Q: The target is a YlbF family regulator from Bacillus, and its site is a mostly helical surface with a short loop. The binder is a nanobody, with each chain numbered sequentially.

Target: MKALLEQGPALETIIRGSREYQLLRKLAAEINADPAARQLIEDFRSIHHLLQEKQIRGENLSPADIQKLQVLESGLMQNPKTASYLQAEEQIFQAIQELNMMLARPMDEIYSGV

Starting binder: EVQLVESGGGLVQPGGSLRLSCAASGFIFGLASMSWVRQAPGKGLEWIGRISKFSIKSYNPSLKSLVTISRDNSKNTLYLQMNSLRAEDTATYYCAKDADGSGYSGGSGGFDYWGQGTTVTVSS

Co-folded model of the target and the binder:
């Protein structure tokens, strides 16, 4: 297993050098310098945190909560900076998910064959 | 308690189409990114695709022409439309919830909950 772990730094370097990661860094800076884009992100993070707290308490979402979430989600996708950021973030998350599944395949094959 | 329940599997002839559903409960579906994954008999897990809470879709390039992922947040349901099915598409199909994280989307590259799966058999 030591040889597998030794590949980790190379994978990290590939992520840091990727077009998607470079775009994320650029767009994060542009969002922070744009009051409208920054406010959209802050408002979405606030509602996300509030709704997670409601879930922990066992509370249902109100129609007002759903409406607010939908408005903020639409706003994020209509702003070119935040939309581009979310798309690049998604590409990186998708690649990490695929890598995790590839690494698990040898073990999965043993268990599914038993 | 988080639950993901797949349905719509069964026997289908080659060239056929099938729509799978995943009914979600125990979490705020509209805040979650969701994925479809499959496992053919004797094989490892194969990622099919993902749909974010913003309806951004990503697909395994080898399956992109065969599948469409969608969601209906009002019904807490994730869908997988499969077309032009072949024998190699015989598998158990799972839906999975992305783990929450620190991304601007609130997501991560991980999974934290899985369904029990629904079996699709493509055979003449």
């Amino acid at each position: 297993m030591k040889a597998l772990l030794e590949q980790g730094p190379a994978l990290e370097t590939i992520i840091r050098g990727s077009r998607e990661y470079q775009l994320l860094r650029k767009l994060a800076a542009e969002i922070n310098a744009d009051p409208a884009a920054r406010q959209l992100i802050e408002d979405f993070r606030s509602i996300h945190h509030l709704l997670q707290e409601k879930q922990i308490r066992g509370e249902n979402l109100s129609p007002a909560d759903i409406q607010k979430l939908q408005v903020l989600e639409s706003g994020l996708m209509q702003n070119p900076k935040t939309a581009s950021y979310l798309q690049a973030e998604e590409q990186i998350f998708q690649a990490i998910q695929e890598l995790n599944m590839m690494l698990a395949r040898p073990m999965d094959e043993i268990y599914s064959g038993v | 308690e988080v639950q993901l329940v797949e349905s719509g599997g069964g026997l289908v002839q080659p060239g056929g189409s099938l729509r799978l559903s995943c009914a979600a409960s125990g979490f705020i579906f509209g805040l979650a990114s969701m994925s479809w994954v499959r496992q053919a008999p004797g094989k490892g897990l194969e990622w099919i695709g993902r749909i974010s809470k913003f309806s951004i879709k990503s697909y395994n390039p080898s399956l992109k022409s065969l599948v469409t992922i969608s969601r209906d947040n009002s019904k807490n349901t994730l869908y997988l439309q499969m077309n032009s099915l072949r024998a190699e598409d015989t598998a158990t199909y799972y839906c999975a919830k992305d783990a929450d994280g620190s991304g601007y989307s609130g997501g991560s590259g991980g999974f934290d909950y899985w369904g029990q799966g629904t079996t699709v058999t493509v055979s003449s």

A: All the structures and binding effects here come from computation rather than measurement. Each design is compared with the incumbent, the best so far.

Q: Design 1 makes I28L, Y104G and G106A. Binder Ile28, in CDR1, rests against target Leu51, Gln55 and Leu61. In CDR3, Tyr104 touches target Ile41, Tyr85 and Glu89, while Gly106 has no steady partner. True or false: this costs binding.

A: True, a large loss is predicted. The binder cannot be placed reliably, so contacts offer no explanation.

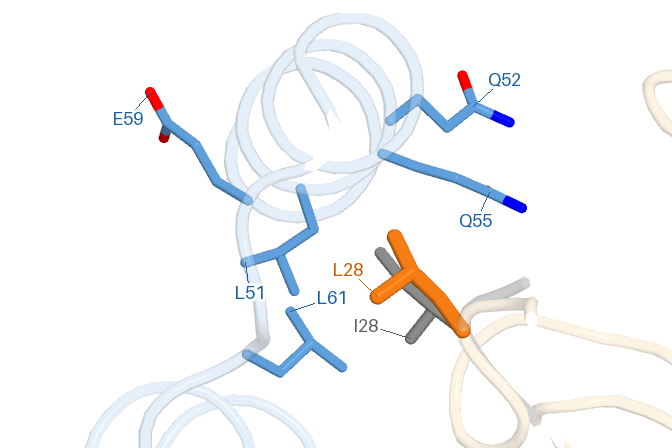
I28L beside target Leu51, Gln55 and Leu61, with the old side chain gray, the new orange and target residues blue. Here and below, any dashes link polar atoms that lie close in one sampled model; a bond that most other predictions lack is treated as absent in the text.

Q: Design 2 pairs I28F, at that same patch, with G30I, where the glycine grazes target Glu73. Is the binder stickier?

A: Yes, it is predicted to be stickier and becomes the incumbent. Phe28 keeps the old contacts and adds target Lys54, while Ile30 meets target Leu61 and Leu69. Both larger side chains probably bury more nonpolar surface.

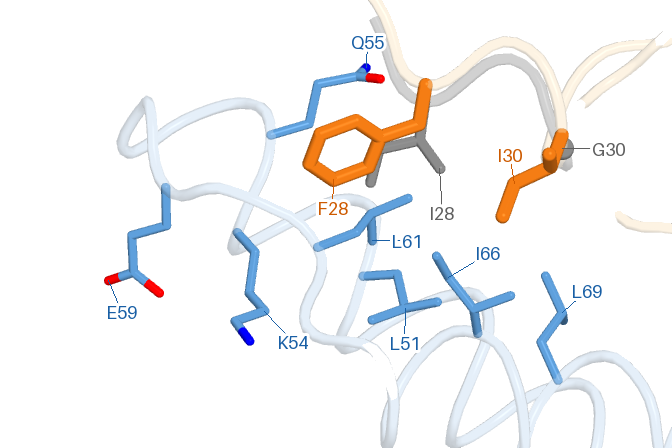
I28F and G30I with target Leu51, Lys54, Leu61 and Leu69.

Q: Design 3 combines F28N, replacing that ring, with G103Q, where the glycine backbone hydrogen-bonds to target Arg45. Does it improve, impair or maintain binding?

A: It likely impairs binding severely, and no dependable pose emerges. Polar asparagine may suit the leucine patch poorly, though G103Q could also contribute.

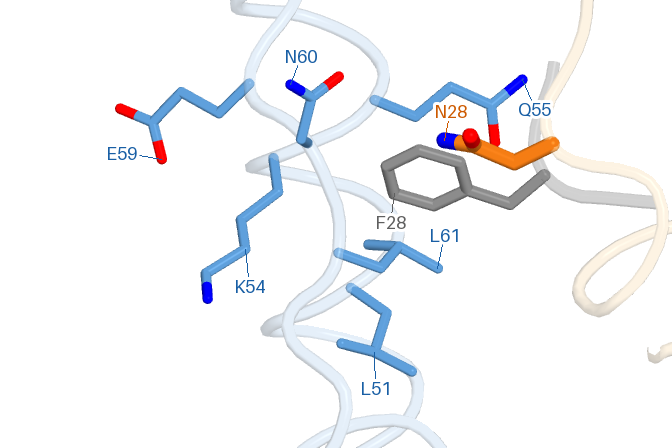
F28N near target Leu51, Lys54 and Leu61.

Q: Suppose the incumbent acquires F54I, S102N and F111T as design 4. Phe54, in CDR2, sits among target Phe44, Glu73, Leu76, Met77 and Leu86. Binder Ser102 skims target Arg45, and Phe111 meets target Gln97 and Met101. Which way does binding move?

A: Probably nowhere, so the incumbent stays. Ile54 keeps target Phe44, Glu73 and Leu86, Asn102 has no steady partner, and Thr111 grazes target Gln97. Gains elsewhere, including binder Trp47 against Gln97, may offset the losses.

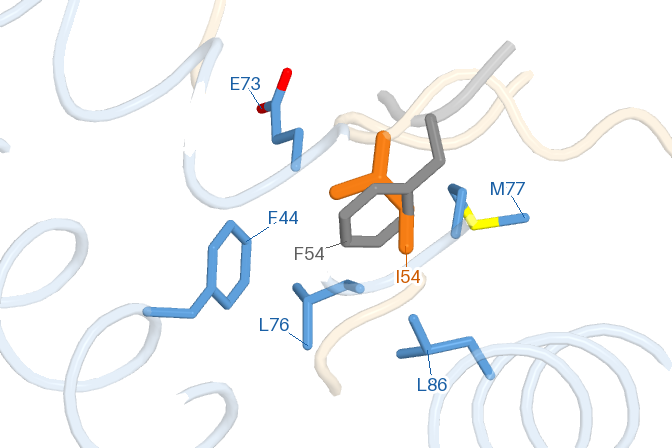
F54I among target Phe44, Glu73 and Leu86.

Q: Design 5 makes F28I and F54L, replacing the rings beside target Leu51 and Phe44 respectively. True or false: binding suffers.

A: True, predicted binding falls sharply. Ile28 loses target Leu51 and Lys54, and Leu54 keeps only target Glu73 and Leu86. Packing apparently thins at both patches.

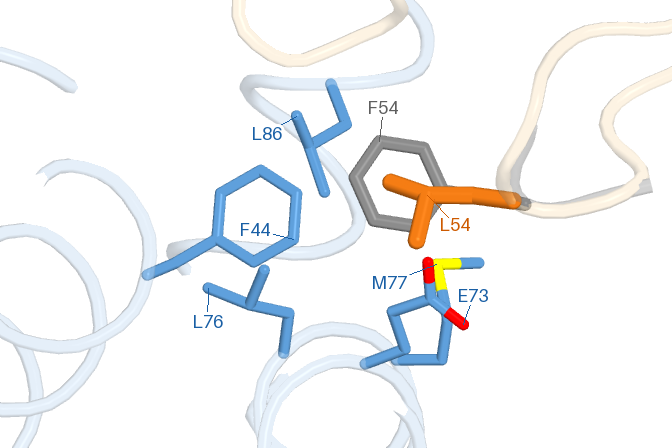
F54L with target Phe44, Leu76 and Met77.

Q: Design 6 carries L31R, D100L and Y104F. Binder Leu31 touches target His48, Leu51 and Leu69, Asp100 brushes target Gln52, and Tyr104 lies against target Ile41 and Tyr85. Is it stickier?

A: No, it is modelled as far less sticky, with no reliable placement. Arginine's charge among leucines is a plausible but unisolated cause.

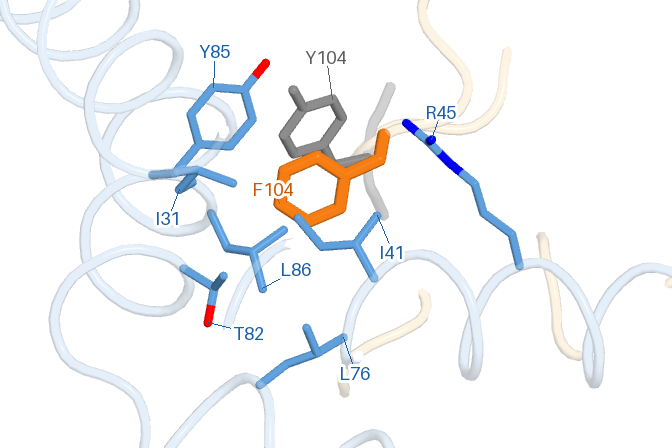
Y104F near target Ile41, Arg45 and Tyr85.

Q: Design 7 makes R50Y and G106N. Arg50, in CDR2, forms a salt bridge with target Glu90 and a hydrogen bond with Gln97; binder Gly106 grazes target His48. Estimate the effect.

A: Binding is likely much impaired. Tyr50 hydrogen-bonds to target Glu90, and Asn106 only skims Glu90 and Phe93. A neutral hydroxyl may be a poor replacement for the charge pair.

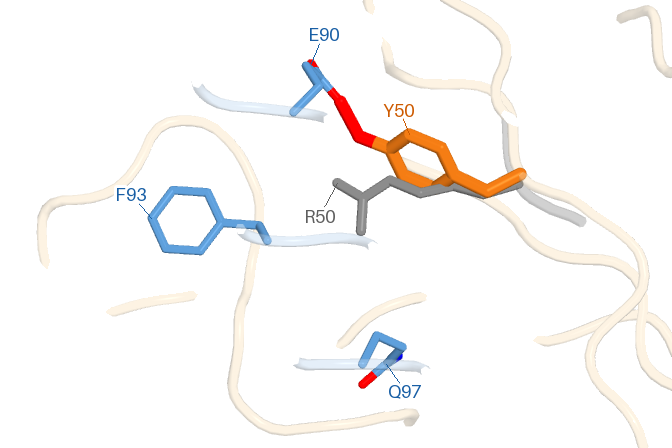
R50Y facing target Glu90, Phe93 and Gln97.

Q: Imagine F28D and D98E as design 8. Binder Phe28 covers the target's Leu51 patch, and Asp98, in CDR3, hydrogen-bonds to target Gln97. Where does binding go?

A: Far downward, most likely. Glu98 keeps that bond, but Asp28 touches only target Gln55 and Leu61. A short, charged side chain probably cannot cover the patch as the ring does.

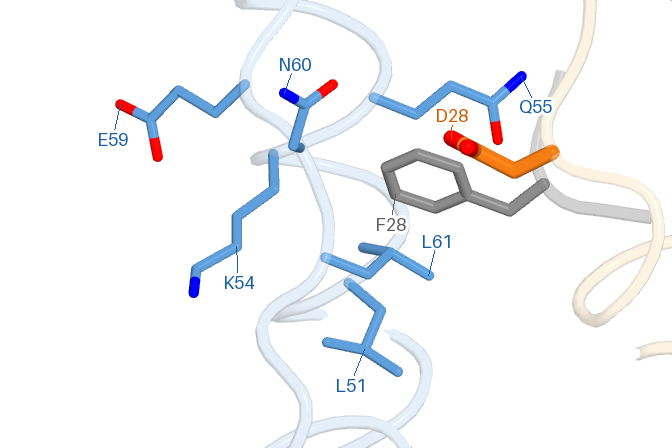
F28D beside target Leu51, Gln55 and Leu61.

Q: Design 9 puts S105Y and G107Y into CDR3. Ser105 hydrogen-bonds to target Glu89 through backbone and side chain, and Gly107 just reaches target Phe93. True or false: some binding is lost.

A: True, the prediction is weaker. Tyr105 contacts target Phe44, Tyr85, Leu86 and Glu89, and Tyr107 meets Phe93. The added packing may not repay the lost hydrogen bonds to Glu89.

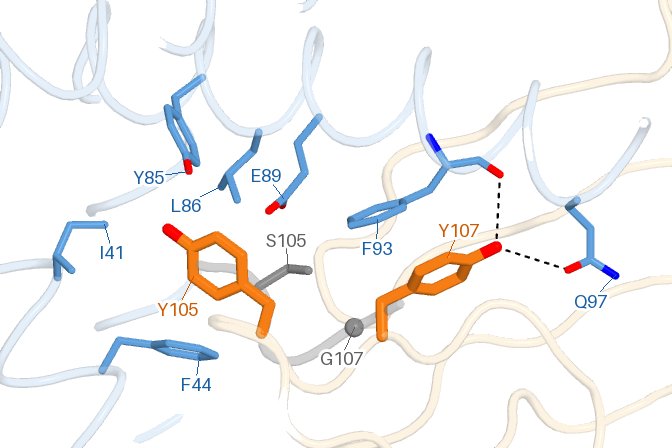
S105Y and G107Y with target Phe44, Glu89 and Phe93.

Q: Design 10 has S52D and G109E. Binder Ser52 grazes target Glu90, and Gly109 skims target Phe93, Ile96, Gln97 and Asn100. Does it stick better?

A: No, it is expected to stick less well. The Glu109 backbone bonds to target Asn100, but Asp52 lies close to target Glu90, suggesting repulsion between like charges.

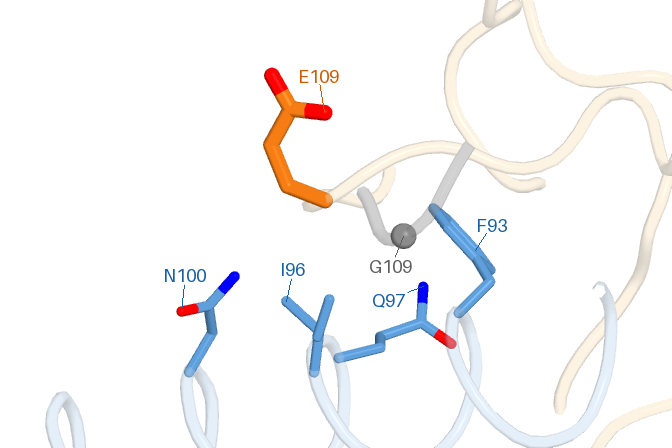
G109E near target Ile96, Gln97 and Asn100.

Q: Design 11 makes D98K and Y104N. Binder Asp98 bonds to target Gln97, while Tyr104 contacts target Ile41, Tyr85 and Glu89. Is binding improved, impaired or maintained?

A: Likely maintained, and the incumbent stays. Lys98 only brushes target Gln97 and Asn100, and Asn104 has no stable contact. Neither original side chain appears indispensable.

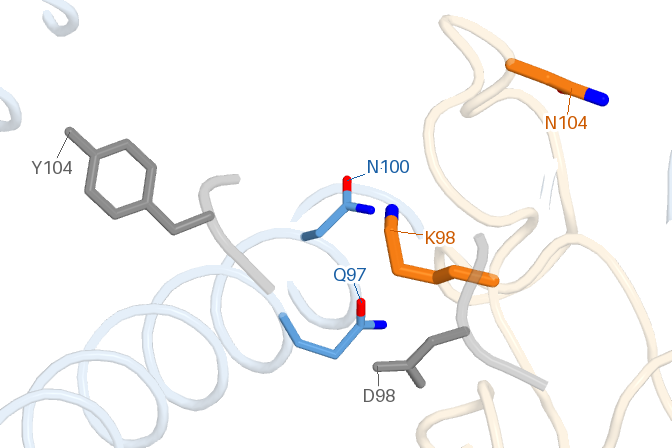
Y104N and D98K with target Gln97 and Asn100, the old binder overlaid on the new pose.

Q: If design 12 replaces that same tyrosine through Y104N and adds S52R, at the serine grazing target Glu90, which way does binding move?

A: Downward, most likely. Arg52 forms salt bridges with target Glu89 and Glu90, and Asn104 meets target Arg45. However, binder Ile30, Phe54 and Asp98 lose target Leu61, Leu86 and Gln97 respectively, which may outweigh the new charge pairs.

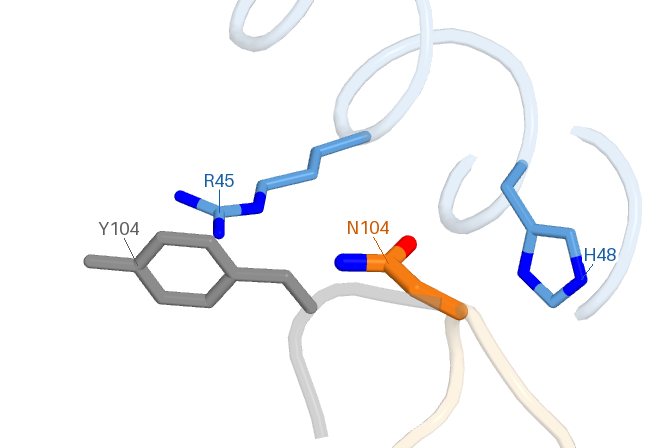
Y104N with target Arg45 and His48, the old binder overlaid on the new pose.

Q: Design 13 combines D98E, Y104M and G107F. Again, binder Asp98 bonds to target Gln97, Tyr104 lies against target Ile41 and Tyr85, and Gly107 skims target Phe93. True or false: this costs binding.

A: False, it gains predicted binding and becomes the incumbent. Phe107 covers target Phe93, Ile96 and Gln97, Met104 reaches target Ile41, Phe44 and Leu86, and Glu98 grazes Gln97. Broader nonpolar packing is the likely reason, though no single substitution can take the credit.

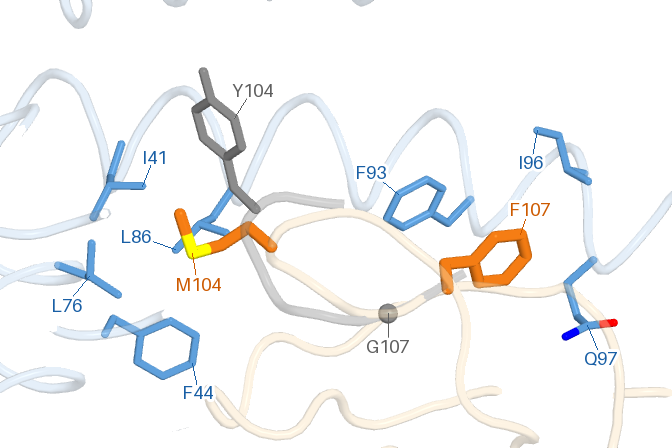
Y104M and G107F with target Ile41, Phe44, Phe93 and Ile96.

Q: Design 14 makes K53V and M104I. Binder Lys53 hydrogen-bonds to target His48, and Met104 has the contacts just described. Is the result stickier?

A: Yes, it is computed to be stickier and takes over as incumbent. Val53 brushes target Glu73, Ile104 settles against target Arg45, Tyr85 and Leu86, and binder Phe54 regains target Met77. Together the substitutions may seat the loops better.

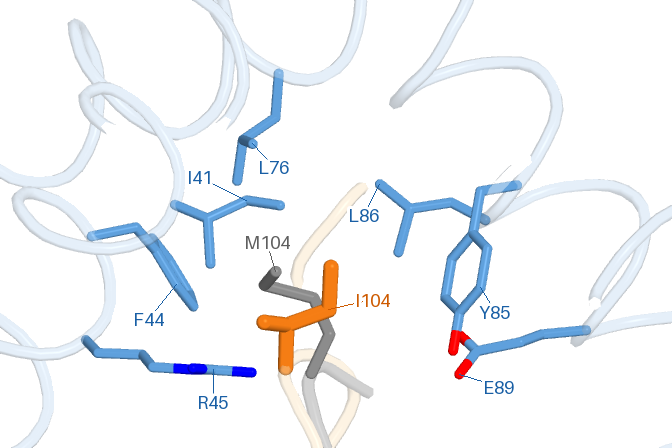
M104I among target Arg45, Tyr85 and Leu86.

Q: Design 15 carries F28T, F54L and D100I. Binder Phe28 now spans target Leu51, Lys54, Gln55, Asn60 and Leu61, Phe54 occupies the target's Phe44 patch, and Asp100 grazes target Gln52. What is your estimate?

A: Binding is likely impaired, and heavily. Thr28 hydrogen-bonds to target Gln55 but loses Leu51, Lys54 and Asn60. Binder Leu54 loses target Met77, and Ile100 adds nothing. Reduced packing is the probable cause.

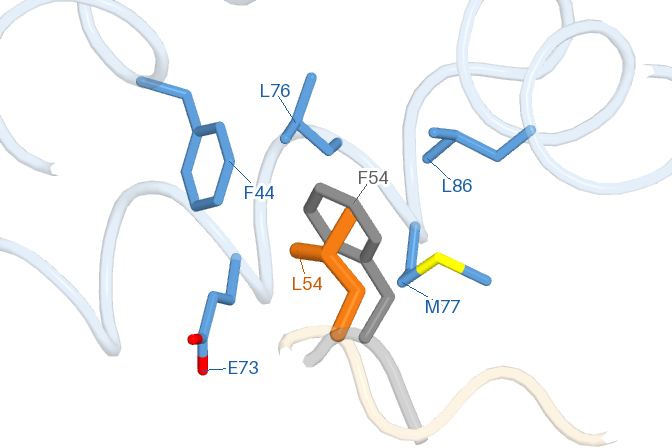
F54L beside target Phe44, Met77 and Leu86.

Q: Suppose design 16 introduces S105L and F107S. Binder Ser105 bonds to target Glu89 and touches Phe93, while Phe107 covers target Phe93, Ile96 and Gln97. Where does binding head?

A: Steeply downward, most likely. Leu105 only grazes target Glu89, and Ser107 hardly reaches Phe93. Giving up both the hydrogen bond and the ring's packing probably explains it.

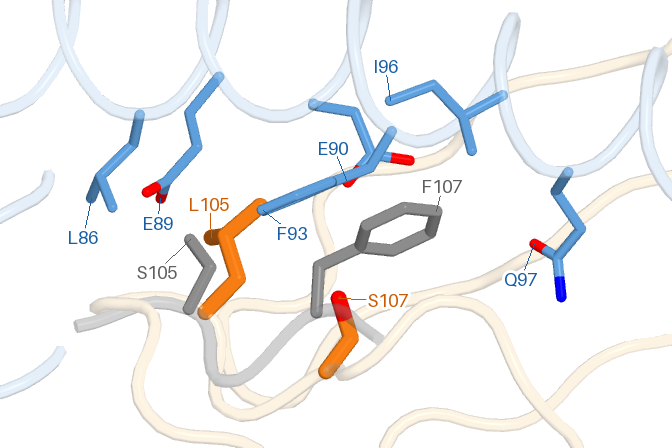
S105L and F107S with target Glu89, Phe93 and Ile96.

Q: Design 17 pairs F107Y, at that same ring, with S58T. Ser58, in CDR2, hydrogen-bonds to target Glu90 and touches Gln94. True or false: binding drops.

A: True, by a large predicted margin. Thr58 keeps the bond, while Tyr107 hydrogen-bonds to target Gln97 and the Phe93 backbone but loses Ile96. Binder Phe28 and Trp47 also lose contacts, so these small additions may shift the overall fit.

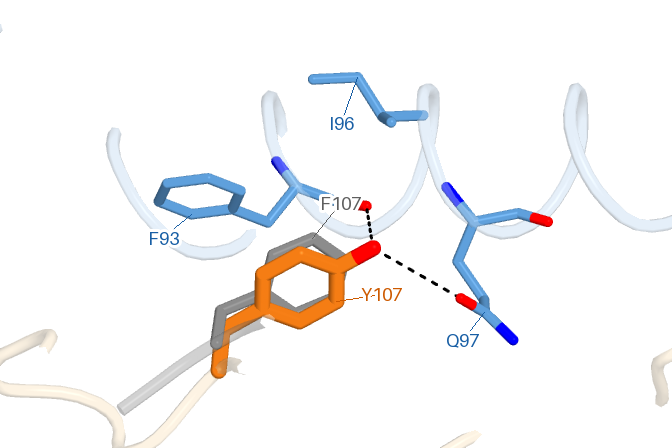
F107Y against target Phe93, Ile96 and Gln97.

Q: Design 18 makes F28L, I56V and S58T. Binder Phe28 and Ser58 start with the contacts already described, and Ile56 touches target Met77, Leu86, Gln87 and Glu90. Is it stickier?

A: No, it is predicted to be much less sticky. Leu28 gains target Gln52 but loses Lys54 and Asn60, Val56 keeps only target Met77, and Thr58 has no steady partner. Both CDR1 and CDR2 seem to lose coverage.

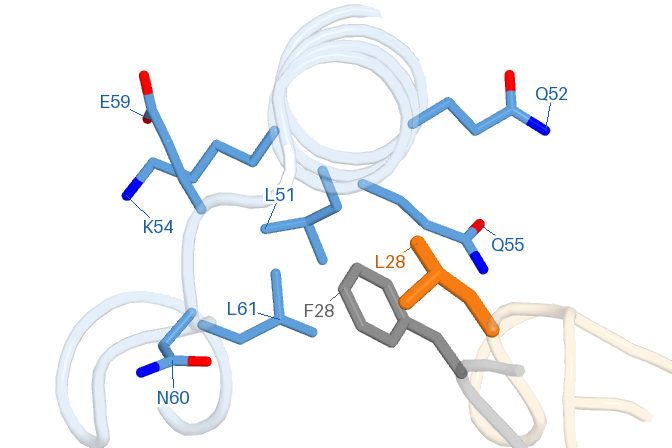
F28L near target Leu51, Gln52 and Leu61.

Q: Design 19 applies F28I and F54L to the present incumbent, whose rings still occupy the target's Leu51 and Phe44 patches. Does that improve, impair or maintain binding?

A: It likely impairs binding greatly. Ile28 retains only target Gln55 and Leu61, while Leu54 loses just target Met77. That hints at position 28 as the larger cost, without isolating it.

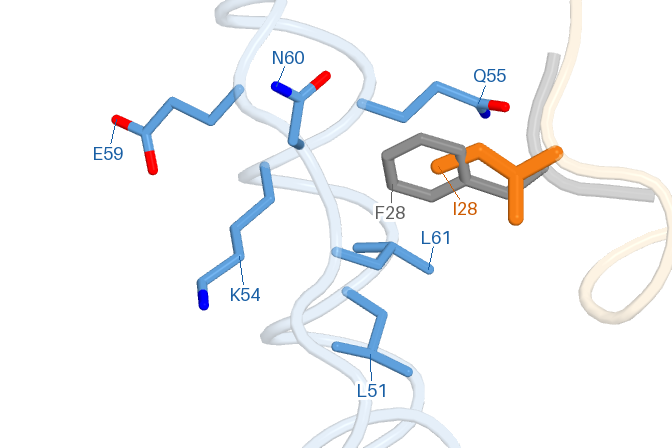
F28I beside target Leu51, Gln55 and Leu61.

Q: Which design ranks highest overall?

A: Design 14, with predicted binding far better than the start and a confidently modelled interface. Relative to the start, it carries I28F, G30I, K53V, D98E, Y104I and G107F.

Its sequence: EVQLVESGGGLVQPGGSLRLSCAASGFFFILASMSWVRQAPGKGLEWIGRISVFSIKSYNPSLKSLVTISRDNSKNTLYLQMNSLRAEDTATYYCAKEADGSGISGFSGGFDYWGQGTTVTVSS

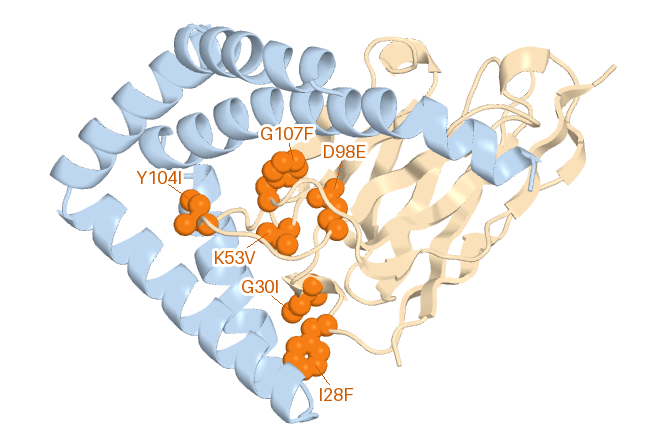
The whole final complex, with the target pale blue, the binder pale orange and side chains differing from the start as orange spheres.

Q: What does this target want from a binder?

A: The predictions favor nonpolar coverage of several patches. Binder Phe28 and Ile30 cover target Leu51, Leu61 and Leu69; binder Phe54 and Ile56 surround target Met77 and Leu86; and binder Phe107 lies across target Phe93 and Ile96. Framework Val37, Leu45 and Trp47, never varied, meet target Met101. There is some latitude: isoleucine at binder position 54 is tolerated in one combination, as is asparagine at 104, where the best design has isoleucine.

They also favor polar partners for the target's acids, with binder Arg50 and Ser58 at Glu90 and binder Ser105 at Glu89. They disfavor designs with smaller residues at binder position 28, charge at 31 or 52, bulk at 105, threonine at 58, or serine or tyrosine at 107. Since every design changes several residues together, each of these preferences is an inference.